# Reading a minibinder's interface, mutation by mutation

The starting design is a four-helix minibinder of 67 residues that lies across a largely helical face of its target, a fungal N-terminal domain-containing protein from the Colletotrichum gloeosporioides species complex.

Target: MEAAAGIVGLLSFAGQLLNGLVKLNEYIQDQRESDIRTENATRETELMISTITGLRSALQSVKDSNSTCDGTPWASHIVTLHTQLERCSRDLDDWVENHKPPSGPSSKRQKVSEVLQNRRVRAVRTLESKLVSHRAQISLSIGALNMWVYLSMLEVTILGL

Starting design: SKEEKALELIKKLKKMADETFAKSGTDPEIIKKAQSANSGESYFDKFFKAAGDDFPELMKELEKLLS

The predicted pose of the binder on its target:
């Protein structure tokens, strides 16, 4: 399998993850409680959206310069990126499944018991922590990708290709 | 020659970037360094922290060779 096909697959998967993050951000913002934990989770979700957007840009740059990738272990990098994105997607899906809002005729005016509110606060802190860890890993991958592309362009320039 | 030195340095830097990439999901110390970066830092800044102090110094040497 050529590296370009693997990168196209990663671009598609990152797009799906972006859609999930946007929906998650909307869900968090609809919770009418504006405490510090909700604000932090919203901020981390927005940061993750920006990060996945940056990953797509970096992957596009690699795809555009892929003919200069001799000797680079791209099959391994593609697997690493797919694993990072899949773990993130799984953690988000698991979080949503475990913290679905209750069904009701009107959720805007529904009061939540103190016990359910405390559980929701803990759930939001858990989401924030997961997002911080995933964002750190993906950001490192973006930095490495961008640096690799930059160095490859310098190499081509020096060689006169 | 300067060109030969620059190409050799580029190959070393690319290998260091490959190693950092490979560790990005598995090495707790590298992940911790990336987590210490604030949200305003660029991807290069976060990468430099994870890749180690030698990486920015080698980049500076490369820039001198190419100037």
């Amino acid at each position: 399998m050529e590296a370009a096909a693997g990168i196209v697959g990663l671009l598609s998967f990152a797009g799906q993850l972006l859609n999930g993050l946007v929906k998650l951000n909307e869900y968090i913002q609809d919770q009418r409680e504006s405490d510090i934990r909700t604000e932090n989770a919203t901020r981390e979700t927005e940061l993750m959206i920006s990060t996945i957007t940056g990953l797509r840009s970096a992957l596009q740059s690699v795809k555009d310069s892929n003919s200069t990738c001799d000797g680079t272990p791209w099959a391994s990098h593609i697997v690493t990126l797919h694993t990072q994105l899949e773990r993130c997607s799984r953690d988000l899906d698991d979080w949503v499944e475990n913290h679905k809002p209750p069904s009701g005729p009107s959720s805007k005016r529904q009061k939540v018991s103190e016990v359910l509110q405390n559980r929701r606060v803990r759930a939001v802190r858990t989401l924030e922590s997961k997002l911080v860890s995933h964002r750190a890993q993906i950001s490192l991958s973006i930095g490495a990708l961008n640096m690799w592309v930059y160095l490859s362009m310098l190499e081509v320039t020096i060689l006169g290709l | 020659s300067k060109e030969e030195k620059a190409l050799e340095l580029i190959k070393k830097l690319k290998k260091m970037a490959d190693e950092t990439f490979a560790k990005s999901g598995t090495d707790p110390e590298i992940i911790k360094k990336a987590q210490s970066a604030n949200s305003g830092e660029s991807y290069f800044d976060k990468f430099f922290k994870a890749a180690g102090d030698d990486f920015p110094e080698l980049m500076k040497e490369l820039e001198k060779l190419l100037s």

The binder's first helix runs from target Ile158 past Trp148 to Gln84. The second sits by target Ala136, while the third and fourth meet around target Met147.

Nothing here is measured in a lab: every structure and every effect is a computer prediction. Each mutant is made from, and compared with, the best design so far, called the working design.

## 1. D18P

Does D18P undermine what the working design already does well? No, it is predicted to keep pace. In helix 1, Asp18 hydrogen-bonds to target His77. Proline gives up that bond but stays against target Pro73 and His77 and adds Trp74, so the bond seems dispensable. With no gain, Asp18 stays.

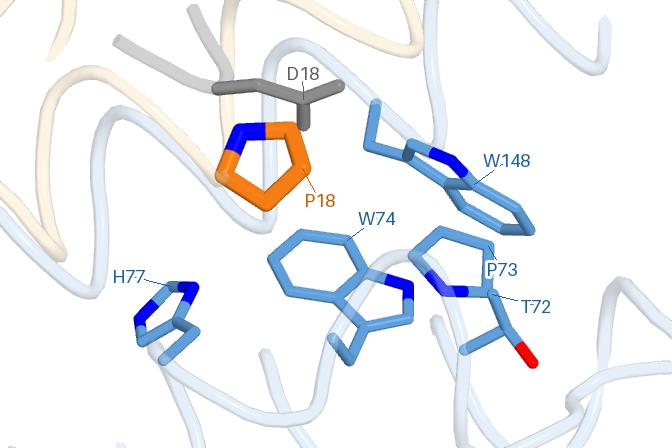
D18P, with the old side chain gray, the new one orange, and target residues including Pro73, Trp74 and His77 blue. Throughout, dashed lines are the polar contacts of just the one model drawn; some don't hold up in repeat predictions, and the text doesn't count them.

## 2. L66K

Would you expect L66K to loosen the binder's hold? Yes, the predicted hold loosens. Leu66, in helix 4, rests against target Leu154 and Ile158, and lysine keeps only Leu154. A charged side chain probably suits this greasy patch poorly, even though binder Glu63 gains a hydrogen bond to target Tyr150.

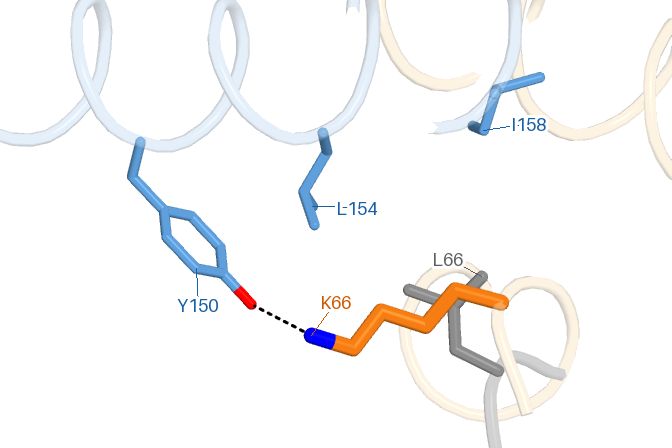
L66K beside target Tyr150, Leu154 and Ile158.

## 3. Q35M

Would Q35M make the binder better? Probably not; it looks unchanged. Gln35, in helix 2, touches target Ala136, and methionine reaches Val132 as well. The extra nonpolar contact brings no evident benefit, and the mutant is set aside.

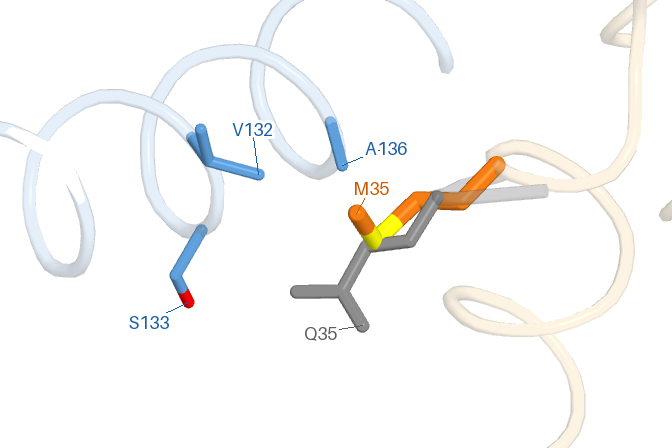
Q35M near target Val132, Ser133 and Ala136.

## 4. Q35K, Y43N and A50R

Do Q35K, Y43N and A50R together undermine the working design? Yes, severely, in the prediction. In helix 3, Tyr43 lies against target Ser139 and Ile142, and Ala50 against target Leu140; neither replacement holds a lasting contact. Position 35 shifts from target Ala136 to Ser133. Lost helix 3 packing is a plausible cause, but no single mutation can be blamed.

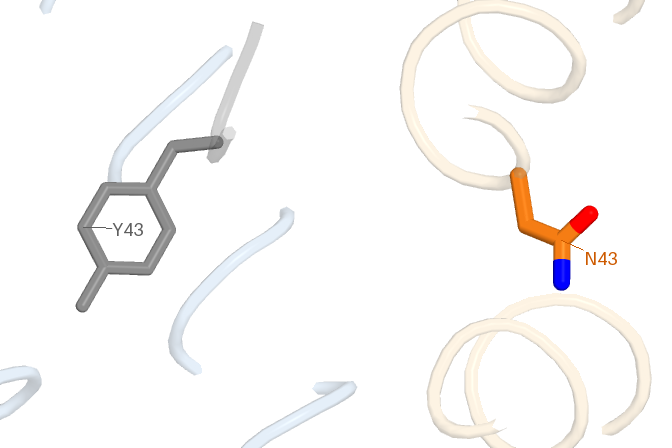
Y43N, with the old binder laid onto the new pose and no target residue near enough to draw.

## 5. F21M

Would you expect F21M to weaken the grip? No, the computed grip is about the same. Phe21, in helix 1, nestles among target His77, Thr80, Leu81, Ser141, Ala144 and Leu145. Methionine keeps all but Leu145, suggesting that a flexible hydrophobic chain can stand in for the ring. The working design retains Phe21.

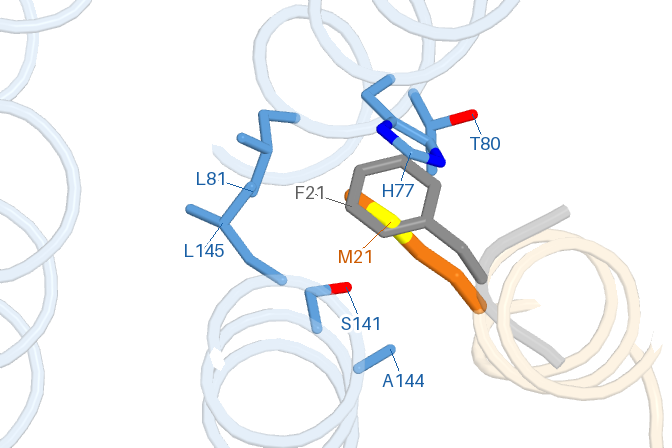
F21M among target His77, Thr80, Leu81, Ser141, Ala144 and Leu145.

## 6. L13W, Y43W and F48W

Would L13W, Y43W and F48W improve the binder? Probably not; it looks far worse. Positions 13 and 48 still meet target Leu151 and Met147 respectively, but position 43 loses target Ser139. Binder Ala50 and Met59 also part from target Leu140 and Met147. The bulky rings may prop the surfaces apart, though their separate effects are unknown.

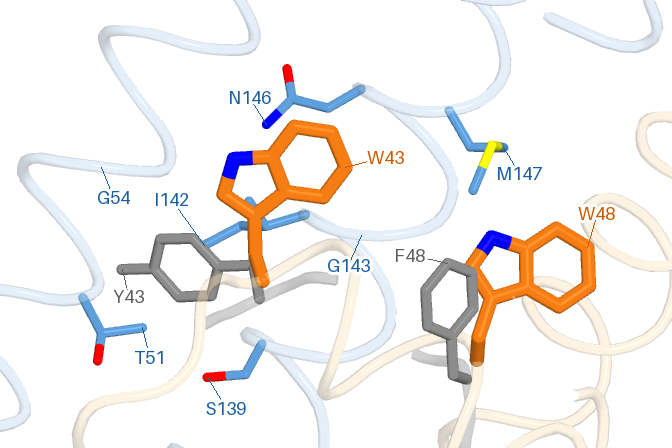
Y43W and F48W with target residues including Ser139, Ile142 and Met147.

## 7. A17V

Does A17V undercut the existing fit? No, it is predicted to build on it. Ala17, in helix 1, only grazes target Ala144, whereas valine presses against both Ala144 and Met147. Its extra methyl groups probably fill a small hydrophobic gap. A17V joins the working design.

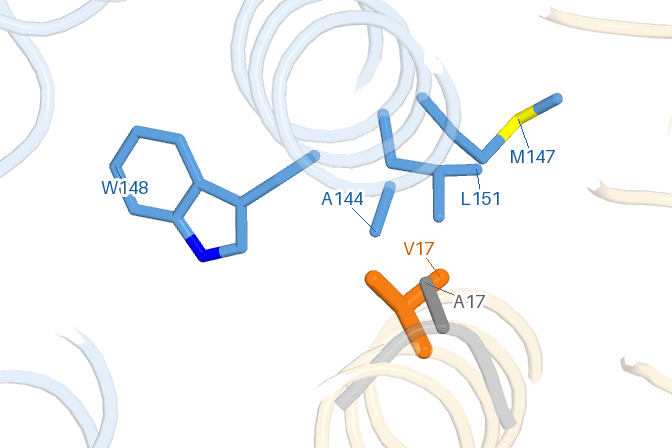
A17V facing target Ala144, Met147, Trp148 and Leu151.

## 8. S24V, Q35A and F44M

Would you expect S24V, Q35A and F44M to loosen the hold? No, the modelled hold tightens. Late in helix 1, Ser24 hydrogen-bonds to target Gln84 and Ser141. Valine trades those bonds for packing and a backbone hydrogen bond with target Gln137, still touching Leu140. Binder Ala35 keeps little of glutamine's contact with target Ala136, while Met44, like phenylalanine, covers target Asn146 and Met147. The credit cannot be divided, and all three mutations carry forward.

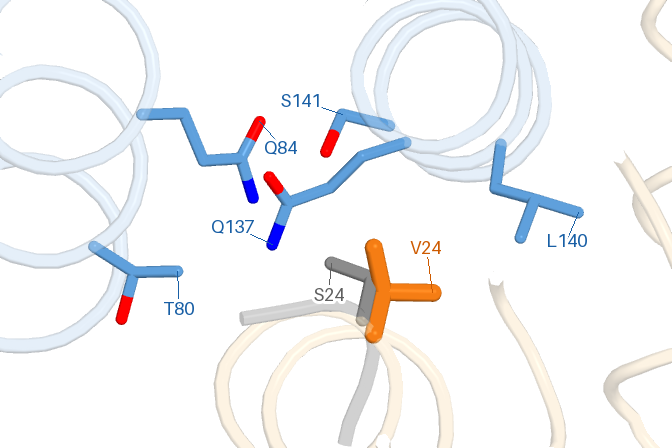
S24V near target Gln84, Gln137, Leu140 and Ser141.

## 9. E3R, Y43F and F48Q

Would E3R, Y43F and F48Q make a better binder? Probably not; the prediction hardly moves. Early in helix 1, Arg3 keeps glutamate's contact with target Ile158 and adds a hydrogen bond to its backbone. Binder Phe43 still meets target Ser139 and Ile142, and Gln48 still meets target Met147. Gains and losses could be cancelling, and none of these mutations is kept.

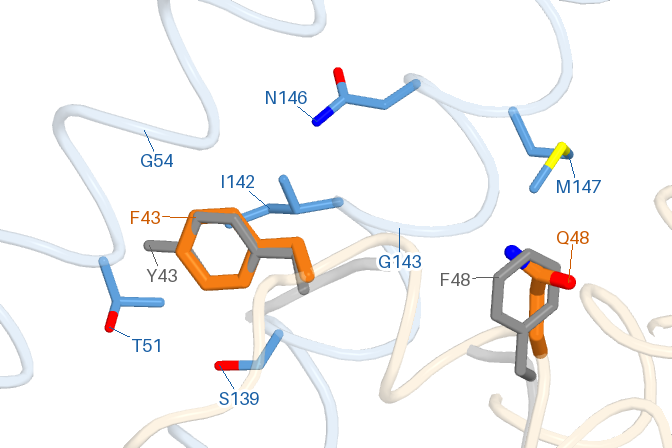
Y43F and F48Q with target residues including Ser139, Ile142 and Met147.

## 10. Y43F

Does Y43F alone undermine the working design? Yes, it is predicted to. The ring keeps target Ser139 and Ile142 and even adds Thr51, so its own contacts do not explain the decline. Elsewhere, binder Val24 loses its bond to target Gln137. The tyrosine hydroxyl appears useful, and the companion mutations in the previous mutant may offset its removal.

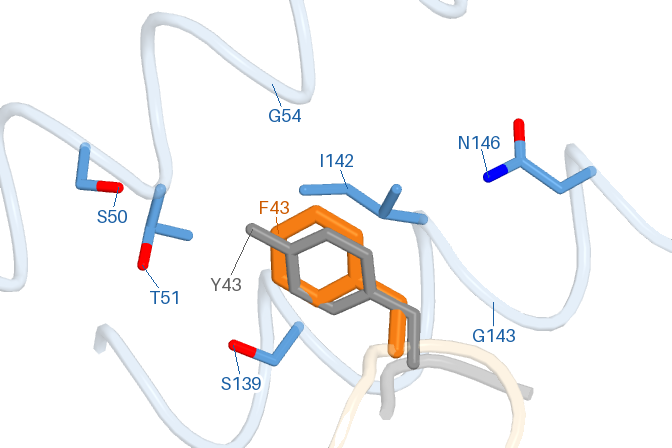
Y43F beside target Thr51, Ser139 and Ile142.

## 11. G25N

Should G25N slacken the binder's hold? No, the predicted hold is unchanged. Gly25, in helix 1, only skims the target, while asparagine hydrogen-bonds to target Gln84 and the backbone of Thr80. Its neighbour Val24 loses touch with target Gln137, so one polar attachment may simply replace another. Gly25 stays.

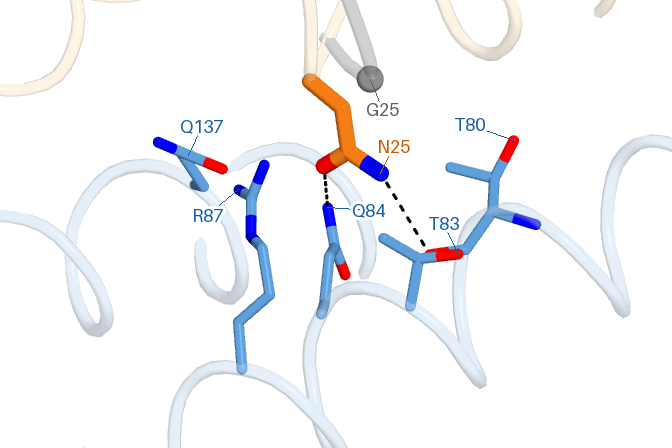
G25N near target Thr80, Gln84 and Gln137.

## 12. D18K

Would D18K improve the binder? Probably not; it looks worse. Lysine touches target His77 and Trp148 but lacks aspartate's hydrogen bond to His77. Proline drops that bond harmlessly in the starting design, so lysine's length or positive charge, a turn away from binder Lys14, is the likelier problem.

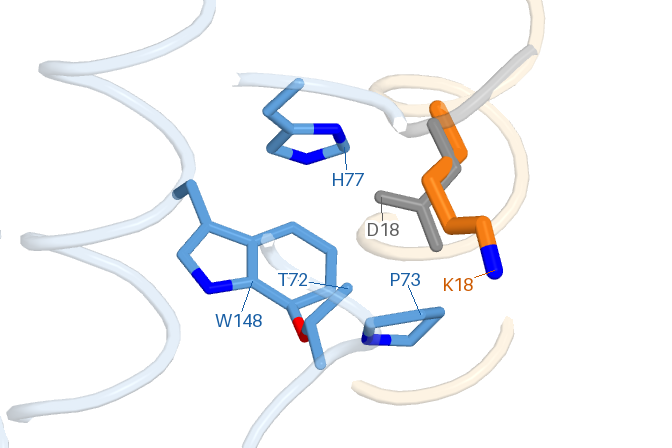
D18K alongside target Thr72, Pro73, His77 and Trp148.

## 13. L13H

Does L13H erode what the working design does well? Yes, according to the prediction. Leu13, in helix 1, leans on target Leu151, which histidine scarcely reaches. Binder Phe47 and Met59 also lose target Met147. A polar ring probably unsettles this hydrophobic cluster.

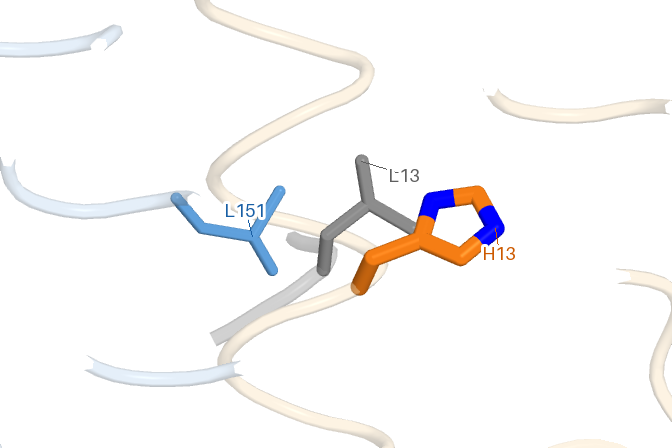
L13H next to target Leu151.

## 14. G25N, I30M and E57K

Would you expect G25N, I30M and E57K to loosen the grip? No, the computed grip stays level. Binder Asn25 again bonds to target Thr80 and Gln84 as Val24 loses its bond to target Gln137. In helix 2, Met30 settles onto target Leu140, which isoleucine only brushes, while position 57 remains off the interface. The added contacts bring no net gain, and the mutant is dropped.

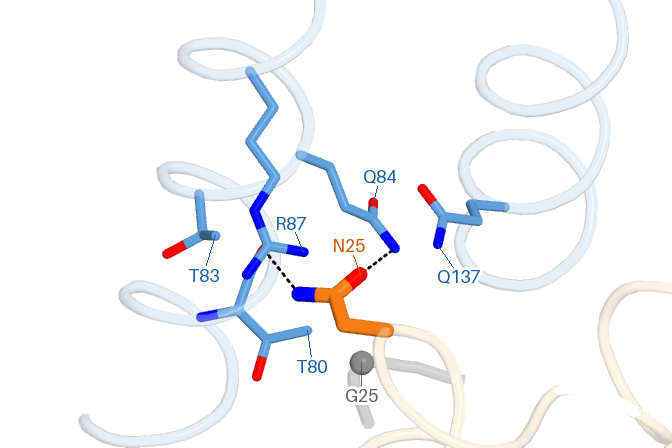
G25N with target Thr80, Thr83, Gln84, Arg87 and Gln137.

## 15. K64E

Would K64E make the binder better? Probably not; it looks much the same. Neither lysine nor glutamate at this helix 4 position makes lasting contact with the target, which likely explains why reversing the charge matters little. Lys64 remains.

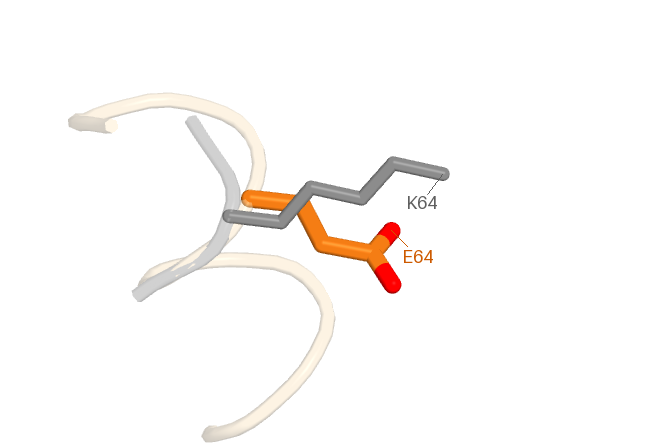
K64E, with no target residue close enough to show.

## 16. F47Y

Does F47Y undermine the fit? Yes, the modelled fit suffers. Phe47, in helix 3, lies over target Gly143, Ala144 and Met147, as does tyrosine, so these contacts alone give no explanation. A hydroxyl may be costly to bury against such a nonpolar surface, and binder Val24 also loses its bond to target Gln137.

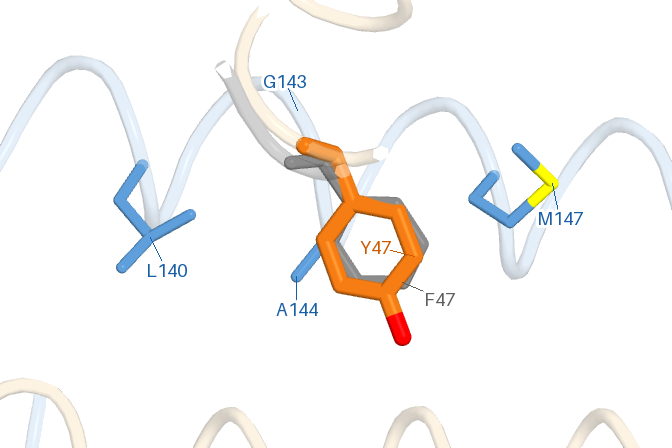
F47Y over target Leu140, Gly143, Ala144 and Met147.

## What this target wants

The best design is mutant 8, carrying A17V, S24V, Q35A and F44M. It is predicted to be far better than the start, with a confidently modelled interface.

Final design: SKEEKALELIKKLKKMVDETFAKVGTDPEIIKKAASANSGESYMDKFFKAAGDDFPELMKELEKLLS

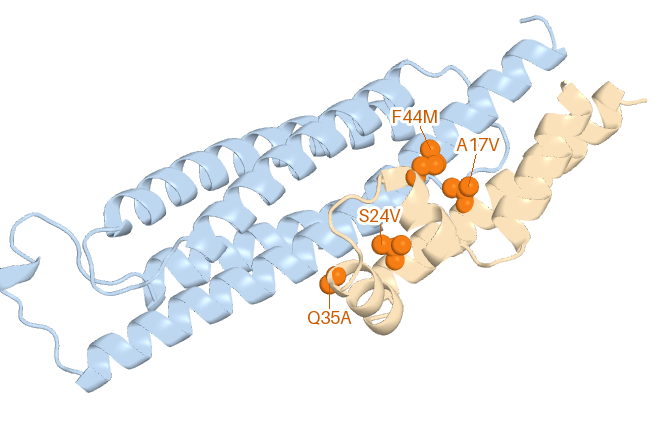
The final complex, with the target pale blue, the binder pale orange and side chains that differ from the start as orange spheres.

The predictions favor closely fitted hydrophobic side chains along the target helix from Leu140 to Ile158. On the binder, that means valine at 17 against target Ala144 and Met147, leucine at 13 against target Leu151, phenylalanine at 47 over target Gly143, and leucine at 66 against target Leu154 and Ile158. Binder position 43 does best with tyrosine, while 21 accepts phenylalanine or methionine. Val24, Ala35 and Met44 are favored as a set. Binder Lys14 forms a salt bridge with target Glu155, though no mutant tests it.

The predictions discourage lysine at binder positions 18 and 66, histidine at 13, tyrosine at 47, several tryptophans at once, and polar replacements that strip helix 3 of its packing. Extra contacts at the rim, from positions 25, 30 or 35, offer little. What they favor is modest added bulk where the centre of the interface has room, with the surrounding hydrophobic packing preserved.